The target was a DUF4065 domain-containing protein from Bacillales.

Target sequence: MSSRTIKNSSVPLSIELLFNNEKLDIMKTLCLLYAFSKDSRKRRTVSEIMFYYSLVNFDLIKLFETDEKFRYGVKPSPNLYFRFQSKINGILLNMLHLQFINLKGDITKKLDETIVQITSTGEEFIDELNSVFFSNLVFEYSQTLEKIKFSGSNLKVVKGVQQ

Starting binder: SAEDFFAIMQVIMEFLDILSEDQVRELADEFRELGDGGSPDEVIKRFARRNGLDEDDVERIVEKAVAVVERFKRQ

Predicted complex (target, then binder):
């Protein structure tokens, strides 16, 4: 067997460099936009993207389970939502550069007024993936779109704002 | 570049088709804890057995991660 010897010290760094960068965040966001395009032709704002991204990827959909009371081990986390908010402009600009999306509006001013739409290039990229993980993610987004509607009150729940 | 994005995403997809994101962190932690004197093959074997995974699949994705990062890493 002529296999290359793997050095211990390079593996954790390699995994960190693969997964602690925005390429995975770009793909998770593109999967969401893909699910949006299959649901309806509705215009989607950056705020709506952050809402559904947070429900699925931060598991905040659990805040909307049938028992509206506090759930064991689940709690709103404004840190996660606001950390993603600090990254979303860079993610969207990279997606624009890759030609996966079109933007309408001023991304630097009002997230509620910035419209994001997947392009045919972005749709084709998702269609051509052979990835169980991303296919399941698209399905999970689609299910979440049917279960939870985007609204001001629901956004407050995700952000942890007291009513 | 776009070529770099696609090459890196291919490896990420291979990881995520075999491992959950939690398992990816677990694998990285086990290699980190092993230190320089340990056997990478022992970590791969143990990790694969514990998680019900094919040892060859785990070895392959680890090797691909190292290779792609070495190709694109900074000095």

All structures and binding outcomes here were computed, not measured.

The first mutant carried Pro40→Ala in the binder's third helix, and predicted affinity stayed about level. Proline had rested against the target's Ile6 and Asn8, whereas the smaller alanine only grazed Asn8. Nearby, binder Phe31 reached target Asn8, and binder Asp36 hydrogen-bonded to the target backbone at Asn8 and Ser9, which may have offset the loss. The starting design remained the incumbent.

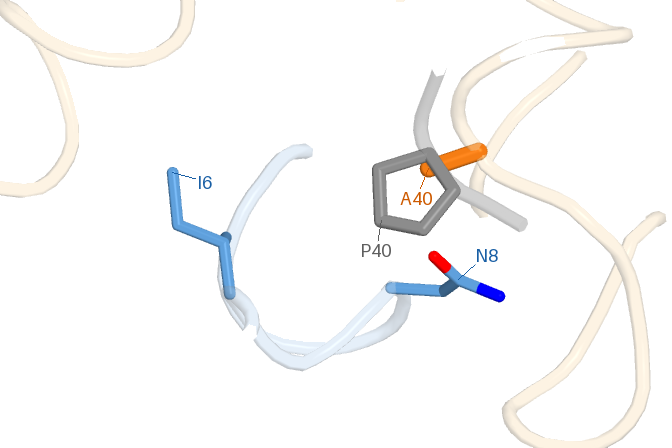
Binder Pro40→Ala beside target Ile6 and Asn8, with the old side chain in gray, the new one in orange and target residues in blue. These views use one predicted model apiece and draw its polar contacts as dashes; only those that persist from model to model count as bonds in the text.

Glu70→Pro, in helix 4, left computed binding essentially unchanged. Neither residue kept up a contact with the target. Elsewhere, binder Val11 and Phe15 met target Leu18, and binder Asp17 met target Val132. Proline usually strains a helix, but any such cost was not apparent, and the swap was dropped.

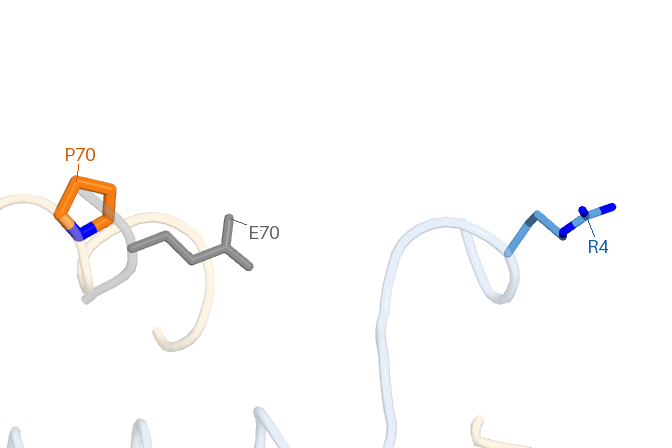
Binder Glu70→Pro, shown with target Arg4.

A mutant combining Ile12→Val, Glu21→Arg, Leu27→Lys and Val66→Met was predicted to bind far worse. It could not be placed reliably on the target, so only the old contacts offered clues. Binder Glu21 had formed a salt bridge with target Lys28, which arginine would turn into a pairing of like charges. Binder Leu27 had lain against target Ile15, an unfriendly neighbor for lysine. Binder Ile12 had covered target Leu18 and Phe19, and binder Val66 had touched target Val11. Any of these swaps could have contributed, and none was kept.

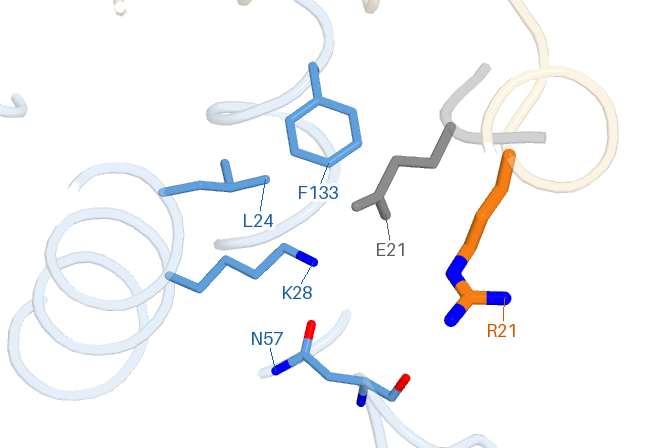
Binder Glu21→Arg laid onto the incumbent's pose, with target Leu24, Lys28, Asn57 and Phe133.

Pro40→Arg and Ile44→Glu in helix 3, together with Glu63→Gln in helix 4, were expected neither to help nor to hurt. Arginine only skimmed target Ile6 and Asn8, position 44 stayed out of the interface, and glutamine leaned on target Ile6 as glutamate had. Helix 1 picked up contacts with target Phe125, Leu129 and Val132, but the incumbent stood.

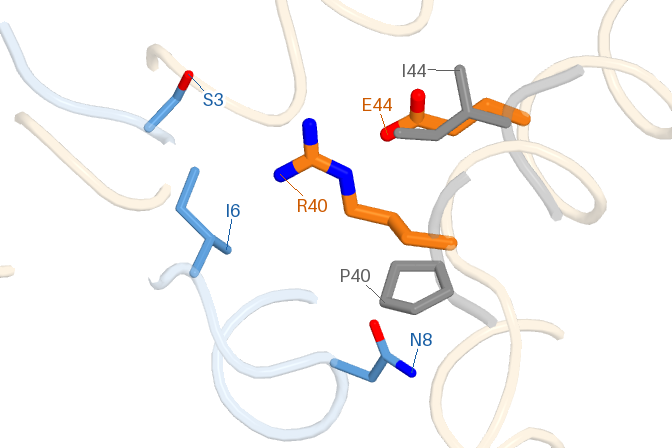
Binder Pro40→Arg and Ile44→Glu, with target Ser3, Ile6 and Asn8.

With Phe5→Tyr, Leu16→Val, Phe31→Tyr and Val66→Ile, predicted affinity fell sharply, and no dependable pose emerged. Binder Phe5 had nestled among target Lys23, Ile26, Met27, Leu98, Phe100 and Phe125, a largely greasy pocket where a hydroxyl might lack a partner. Binder Phe31, on target Val11 and Pro12, faced a similar risk. Valine would also shorten the reach of binder position 16 toward target Phe19 and Phe133, while isoleucine would add bulk against target Val11. These effects could not be separated, and the mutant was discarded.

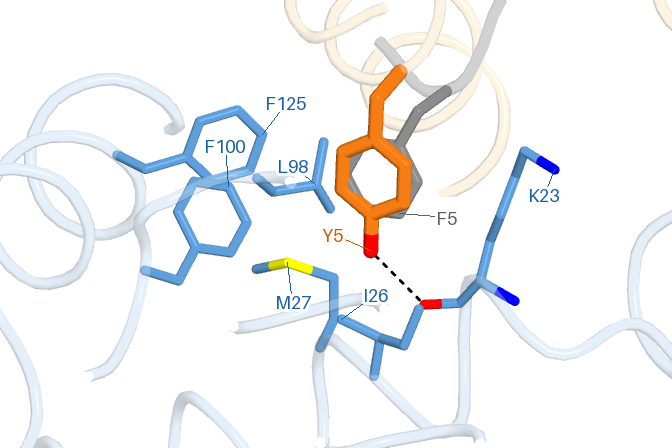
Binder Phe5→Tyr among target Lys23, Ile26, Met27, Leu98, Phe100 and Phe125.

Phe15→Met, Pro40→Ser and Glu63→Val together were predicted to strengthen binding. Methionine, in helix 1, kept the ring's contacts with target Ile15 and Phe19, and its flexibility may have eased the fit. Valine offered target Ile6 a nonpolar neighbor in place of a charged one. Serine behaved much like the earlier alanine, just brushing target Asn8 while binder Phe31 and Asp36 made the same new contacts as before. Binder Leu27 lost touch with target Ile15. No single swap could take the credit, and all three went into the new incumbent.

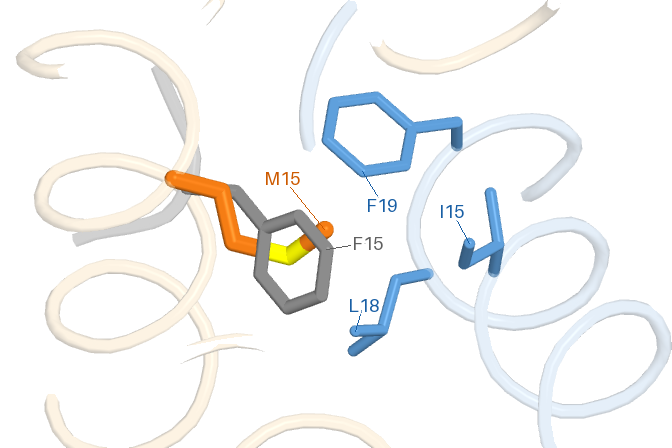
Binder Phe15→Met beside target Ile15, Leu18 and Phe19.

Computed binding went down with Val68→Leu in helix 4. In the incumbent, valine sat against target Leu18, but leucine hardly reached it despite being larger. Shape probably mattered more than size here, since valine branches closer to the backbone. Valine stayed.

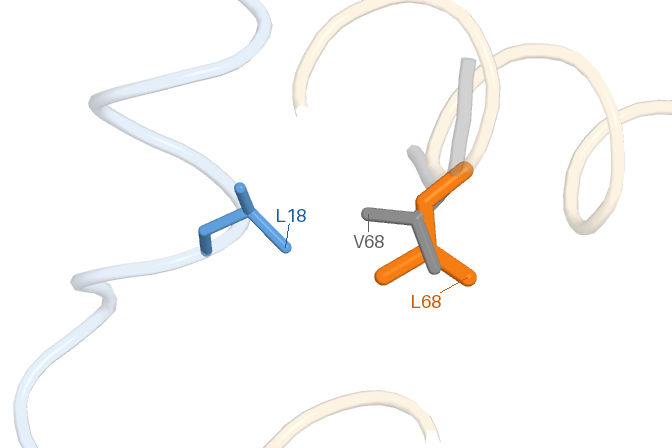
Binder Val68→Leu beside target Leu18.

The mutant with Glu21→Asp, Arg32→Lys and Ala65→Gln was predicted to bind worse. Aspartate preserved the salt bridge to target Lys28 and touched Phe133, lysine traded target Pro12 for Glu16, and glutamine settled against target Leu18. However, the binder shifted. Its Arg25 gained target Asn21 and a salt bridge to Asp25, and its Phe6 reached target Glu128, but its Ile12 and Leu16 both left target Phe19, and its Leu16 also left target Leu24. The lost hydrophobic packing probably outweighed the additions, and the incumbent was retained.

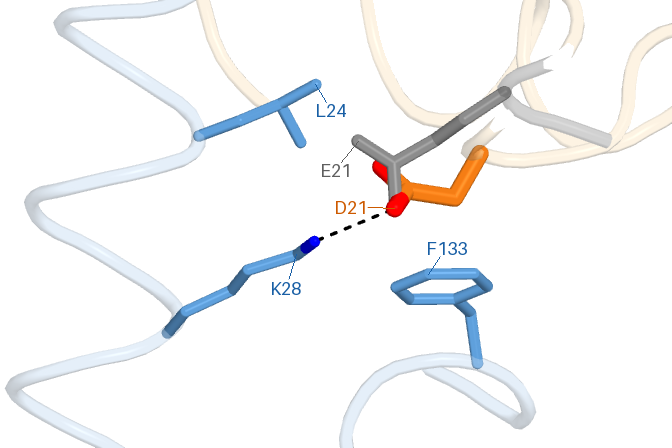
Binder Glu21→Asp with target Leu24, Lys28 and Phe133.

Ile8→Val, Ile12→Tyr, Leu16→Gln and Glu21→Asp were expected to hurt badly, and the mutant had no convincing bound arrangement. In the incumbent, Ile12 and Leu16 shared target Phe19, with target Leu18, Leu24 and Phe133 completing the patch. A bulky tyrosine and a polar glutamine plausibly fitted that surface poorly. The other swaps shortened side chains that had met target Lys23 and Lys28, so they could not be cleared either. None went forward.

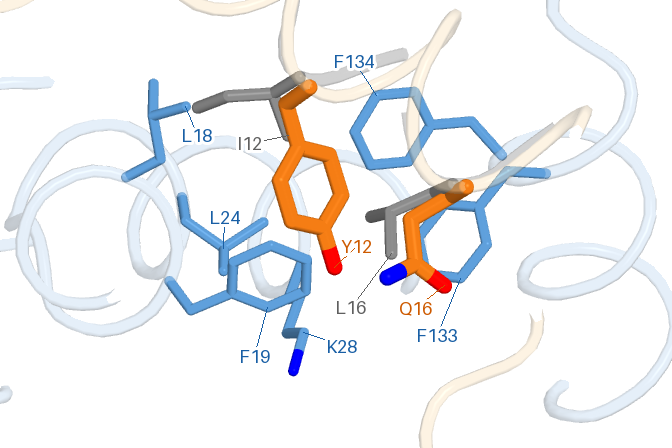
Binder Ile12→Tyr and Leu16→Gln, with target Leu18, Phe19, Leu24, Lys28, Phe133 and Phe134.

Arg32→Tyr, in helix 2, made no real difference to predicted affinity. Both side chains lay against target Pro12, suggesting that an aromatic ring and arginine's long stem covered it about equally well. Arginine was kept.

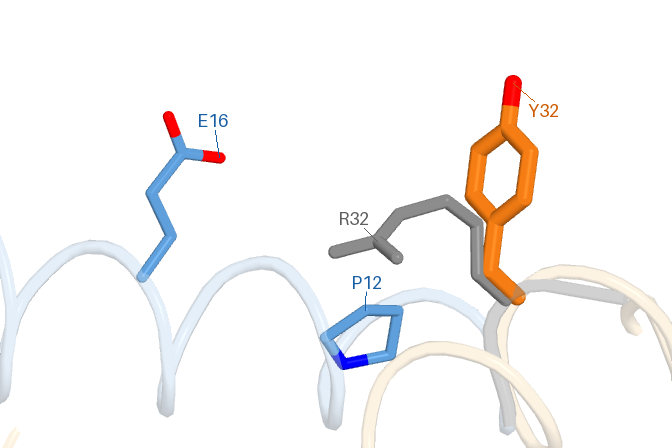
Binder Arg32→Tyr beside target Pro12 and Glu16.

The Val24→Ile mutant, also in helix 2, was predicted to bind about as well as the incumbent. Isoleucine held on to target Phe19 and extended to Ile15. There seemed to be room for the extra carbon but little reward, and the swap was not adopted.

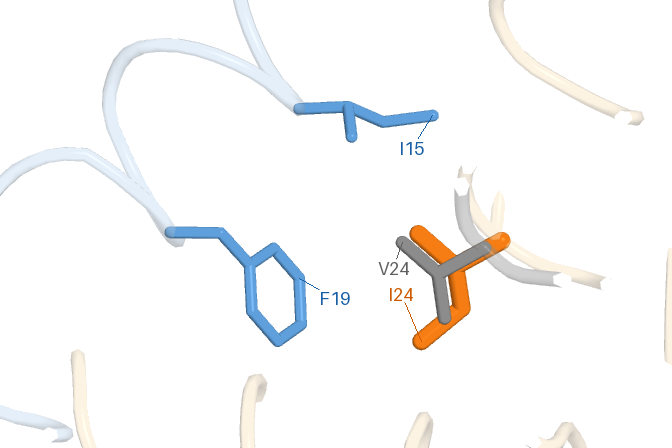
Binder Val24→Ile beside target Ile15 and Phe19.

Computed binding held steady with Gly38→Ile, in the loop after helix 2. This position hydrogen-bonded to target Asn8 through its backbone, which isoleucine could still do. Binder Ser40 gained hydrogen bonds to target Ser3 and Asn8, and binder Leu27 regained target Ile15. In exchange, binder Leu34 left target Asn8, and binder Asp36 lost its bonds to the target backbone. It looked like an even trade, and the incumbent was unchanged.

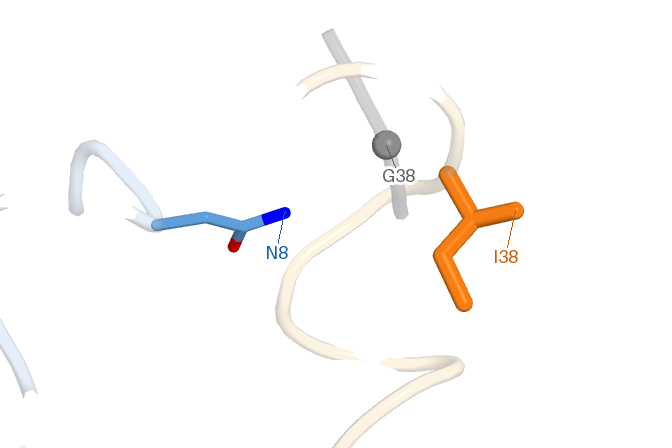
Binder Gly38→Ile beside target Asn8.

Met13→Gly, Met15→Phe, Ala28→Val and Lys73→Arg together left predicted affinity roughly where it was. Glycine gave up most of methionine's contact with target Leu129, Ser131 and Phe134, while the restored phenylalanine still met target Ile15 and Phe19. Valine added target Glu16 to alanine's Pro12 and Ile15, and arginine lost lysine's faint touch on target Leu17. Helix 1 contacts rearranged, and binder Phe31 and Asp36 let go of target Asn8. Opposing effects could have been hidden in this set, which was not kept.

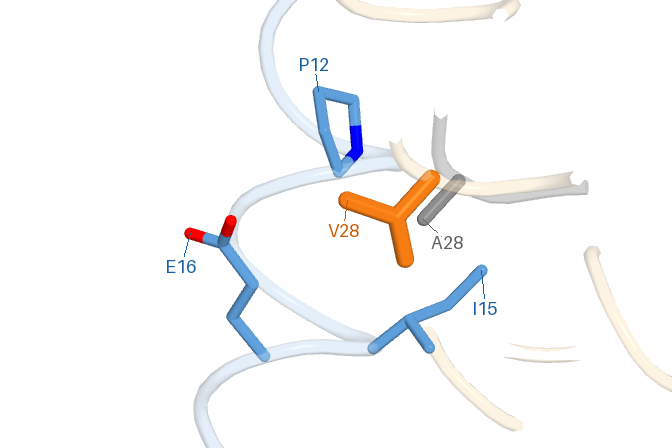
Binder Ala28→Val with target Pro12, Ile15 and Glu16.

Val24→Leu was predicted to weaken binding. Leucine still touched target Phe19, but the binder moved. Its Glu21 gained target Leu24, while its Leu16 lost that residue and both its Ile12 and Leu16 came off target Phe19. Since the equally large isoleucine had been tolerated, leucine's more distant branch was the likelier cause than its bulk. The incumbent kept its valine.

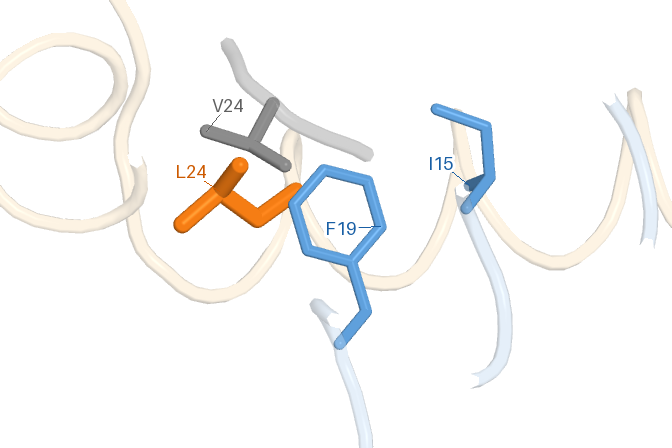
Binder Val24→Leu beside target Ile15 and Phe19.

With Met13→Gly alone, predicted affinity rose. Methionine in helix 1 had pressed against target Leu129, Ser131 and Phe134, and glycine only brushed the latter two. Binder Phe6 gained target Glu128 and binder Met9 gained target Phe125, although binder Phe5 lost target Met27. Glycine normally destabilizes a helix, and the contacts did not fully explain the gain, but removing bulk may have let helix 1 settle more comfortably. This mutant became the incumbent. It also suggested that the swaps accompanying Met13→Gly earlier had collectively canceled its benefit.

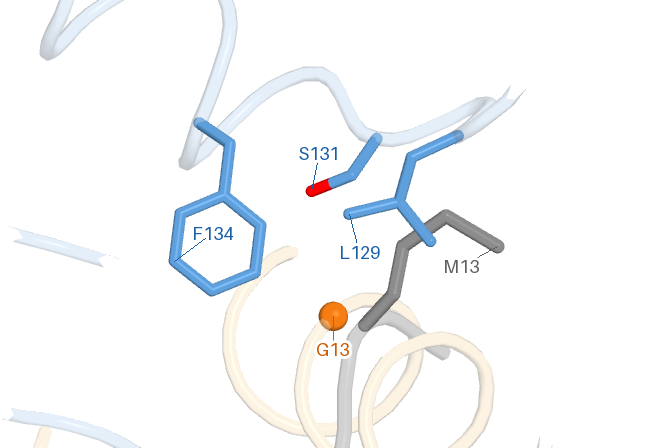
Binder Met13→Gly with target Leu129, Ser131 and Phe134.

Computed binding went up with Ala2→Arg, Ala7→Ser, Gly38→Leu and Val43→Ile. At the start of helix 1, alanine had scarcely reached target Leu98 and Phe125. Arginine stretched along target Leu98, Phe100 and Thr121, and hydrogen-bonded to target Gln99 and the Leu98 backbone. Serine stayed clear of the target, isoleucine grazed target Asn8, and leucine kept the loop's backbone bond to that residue. Binder Leu27 regained target Ile15 and binder Ser40 bonded to target Asn8, while binder Leu34 and Asp36 left Asn8 and binder Met9 left target Phe134. Arginine was the most plausible contributor, given that a similar loop rearrangement with Gly38→Ile had been neutral, but it was never tested alone. All four swaps were kept.

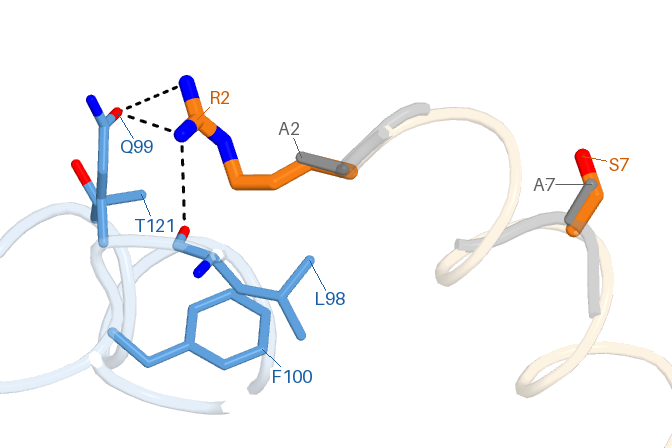
Binder Ala2→Arg and Ala7→Ser, with target Leu98, Gln99, Phe100 and Thr121.

That mutant was the best overall and was predicted to bind far better than the start, with a confidently modeled interface. It carried Ala2→Arg, Ala7→Ser, Met13→Gly, Phe15→Met, Gly38→Leu, Pro40→Ser, Val43→Ile and Glu63→Val.

Final binder: SREDFFSIMQVIGEMLDILSEDQVRELADEFRELGDGLSSDEIIKRFARRNGLDEDDVERIVVKAVAVVERFKRQ

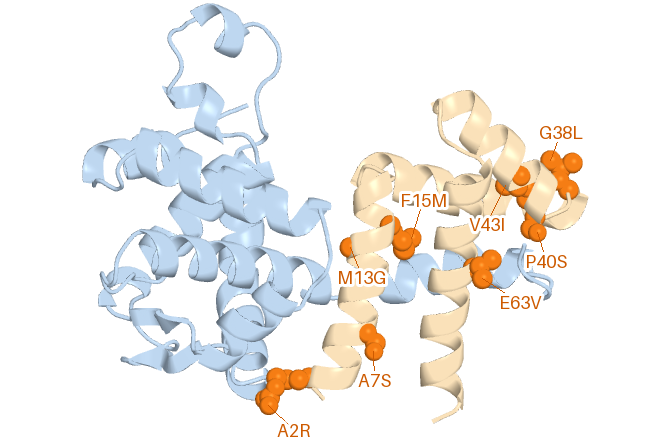
The final complex, with the target in pale blue, the binder in pale orange and side chains that differ from the start as orange spheres.

Overall, the predictions favored a binder that kept the target's Phe19 covered with aliphatic side chains, namely Ile12, Met15, Leu16 and a valine or isoleucine at 24. Both mutants that shifted binder Ile12 and Leu16 off that ring were predicted to bind worse. The favored design also kept its Phe5 in the pocket around target Phe100 and Phe125, its Met9 against target Met27, and its acidic Glu21 opposite target Lys28. Its Phe31 covered target Val11 and Pro12, and its helix 4 valines lined target Ile6, Val11 and Leu18.

The predictions further preferred glycine to methionine at binder position 13, and possibly a long hydrogen-bond donor at position 2. Target Asn8 was held largely by the binder's backbone, and binder positions 38 and 40 accepted varied side chains. The clearest swaps to avoid were leucines at binder positions 24 and 68. Reversing the charge at binder position 21, or putting polar groups at 5, 12, 16, 27 or 31, also looked risky, though that evidence came only from combined swaps.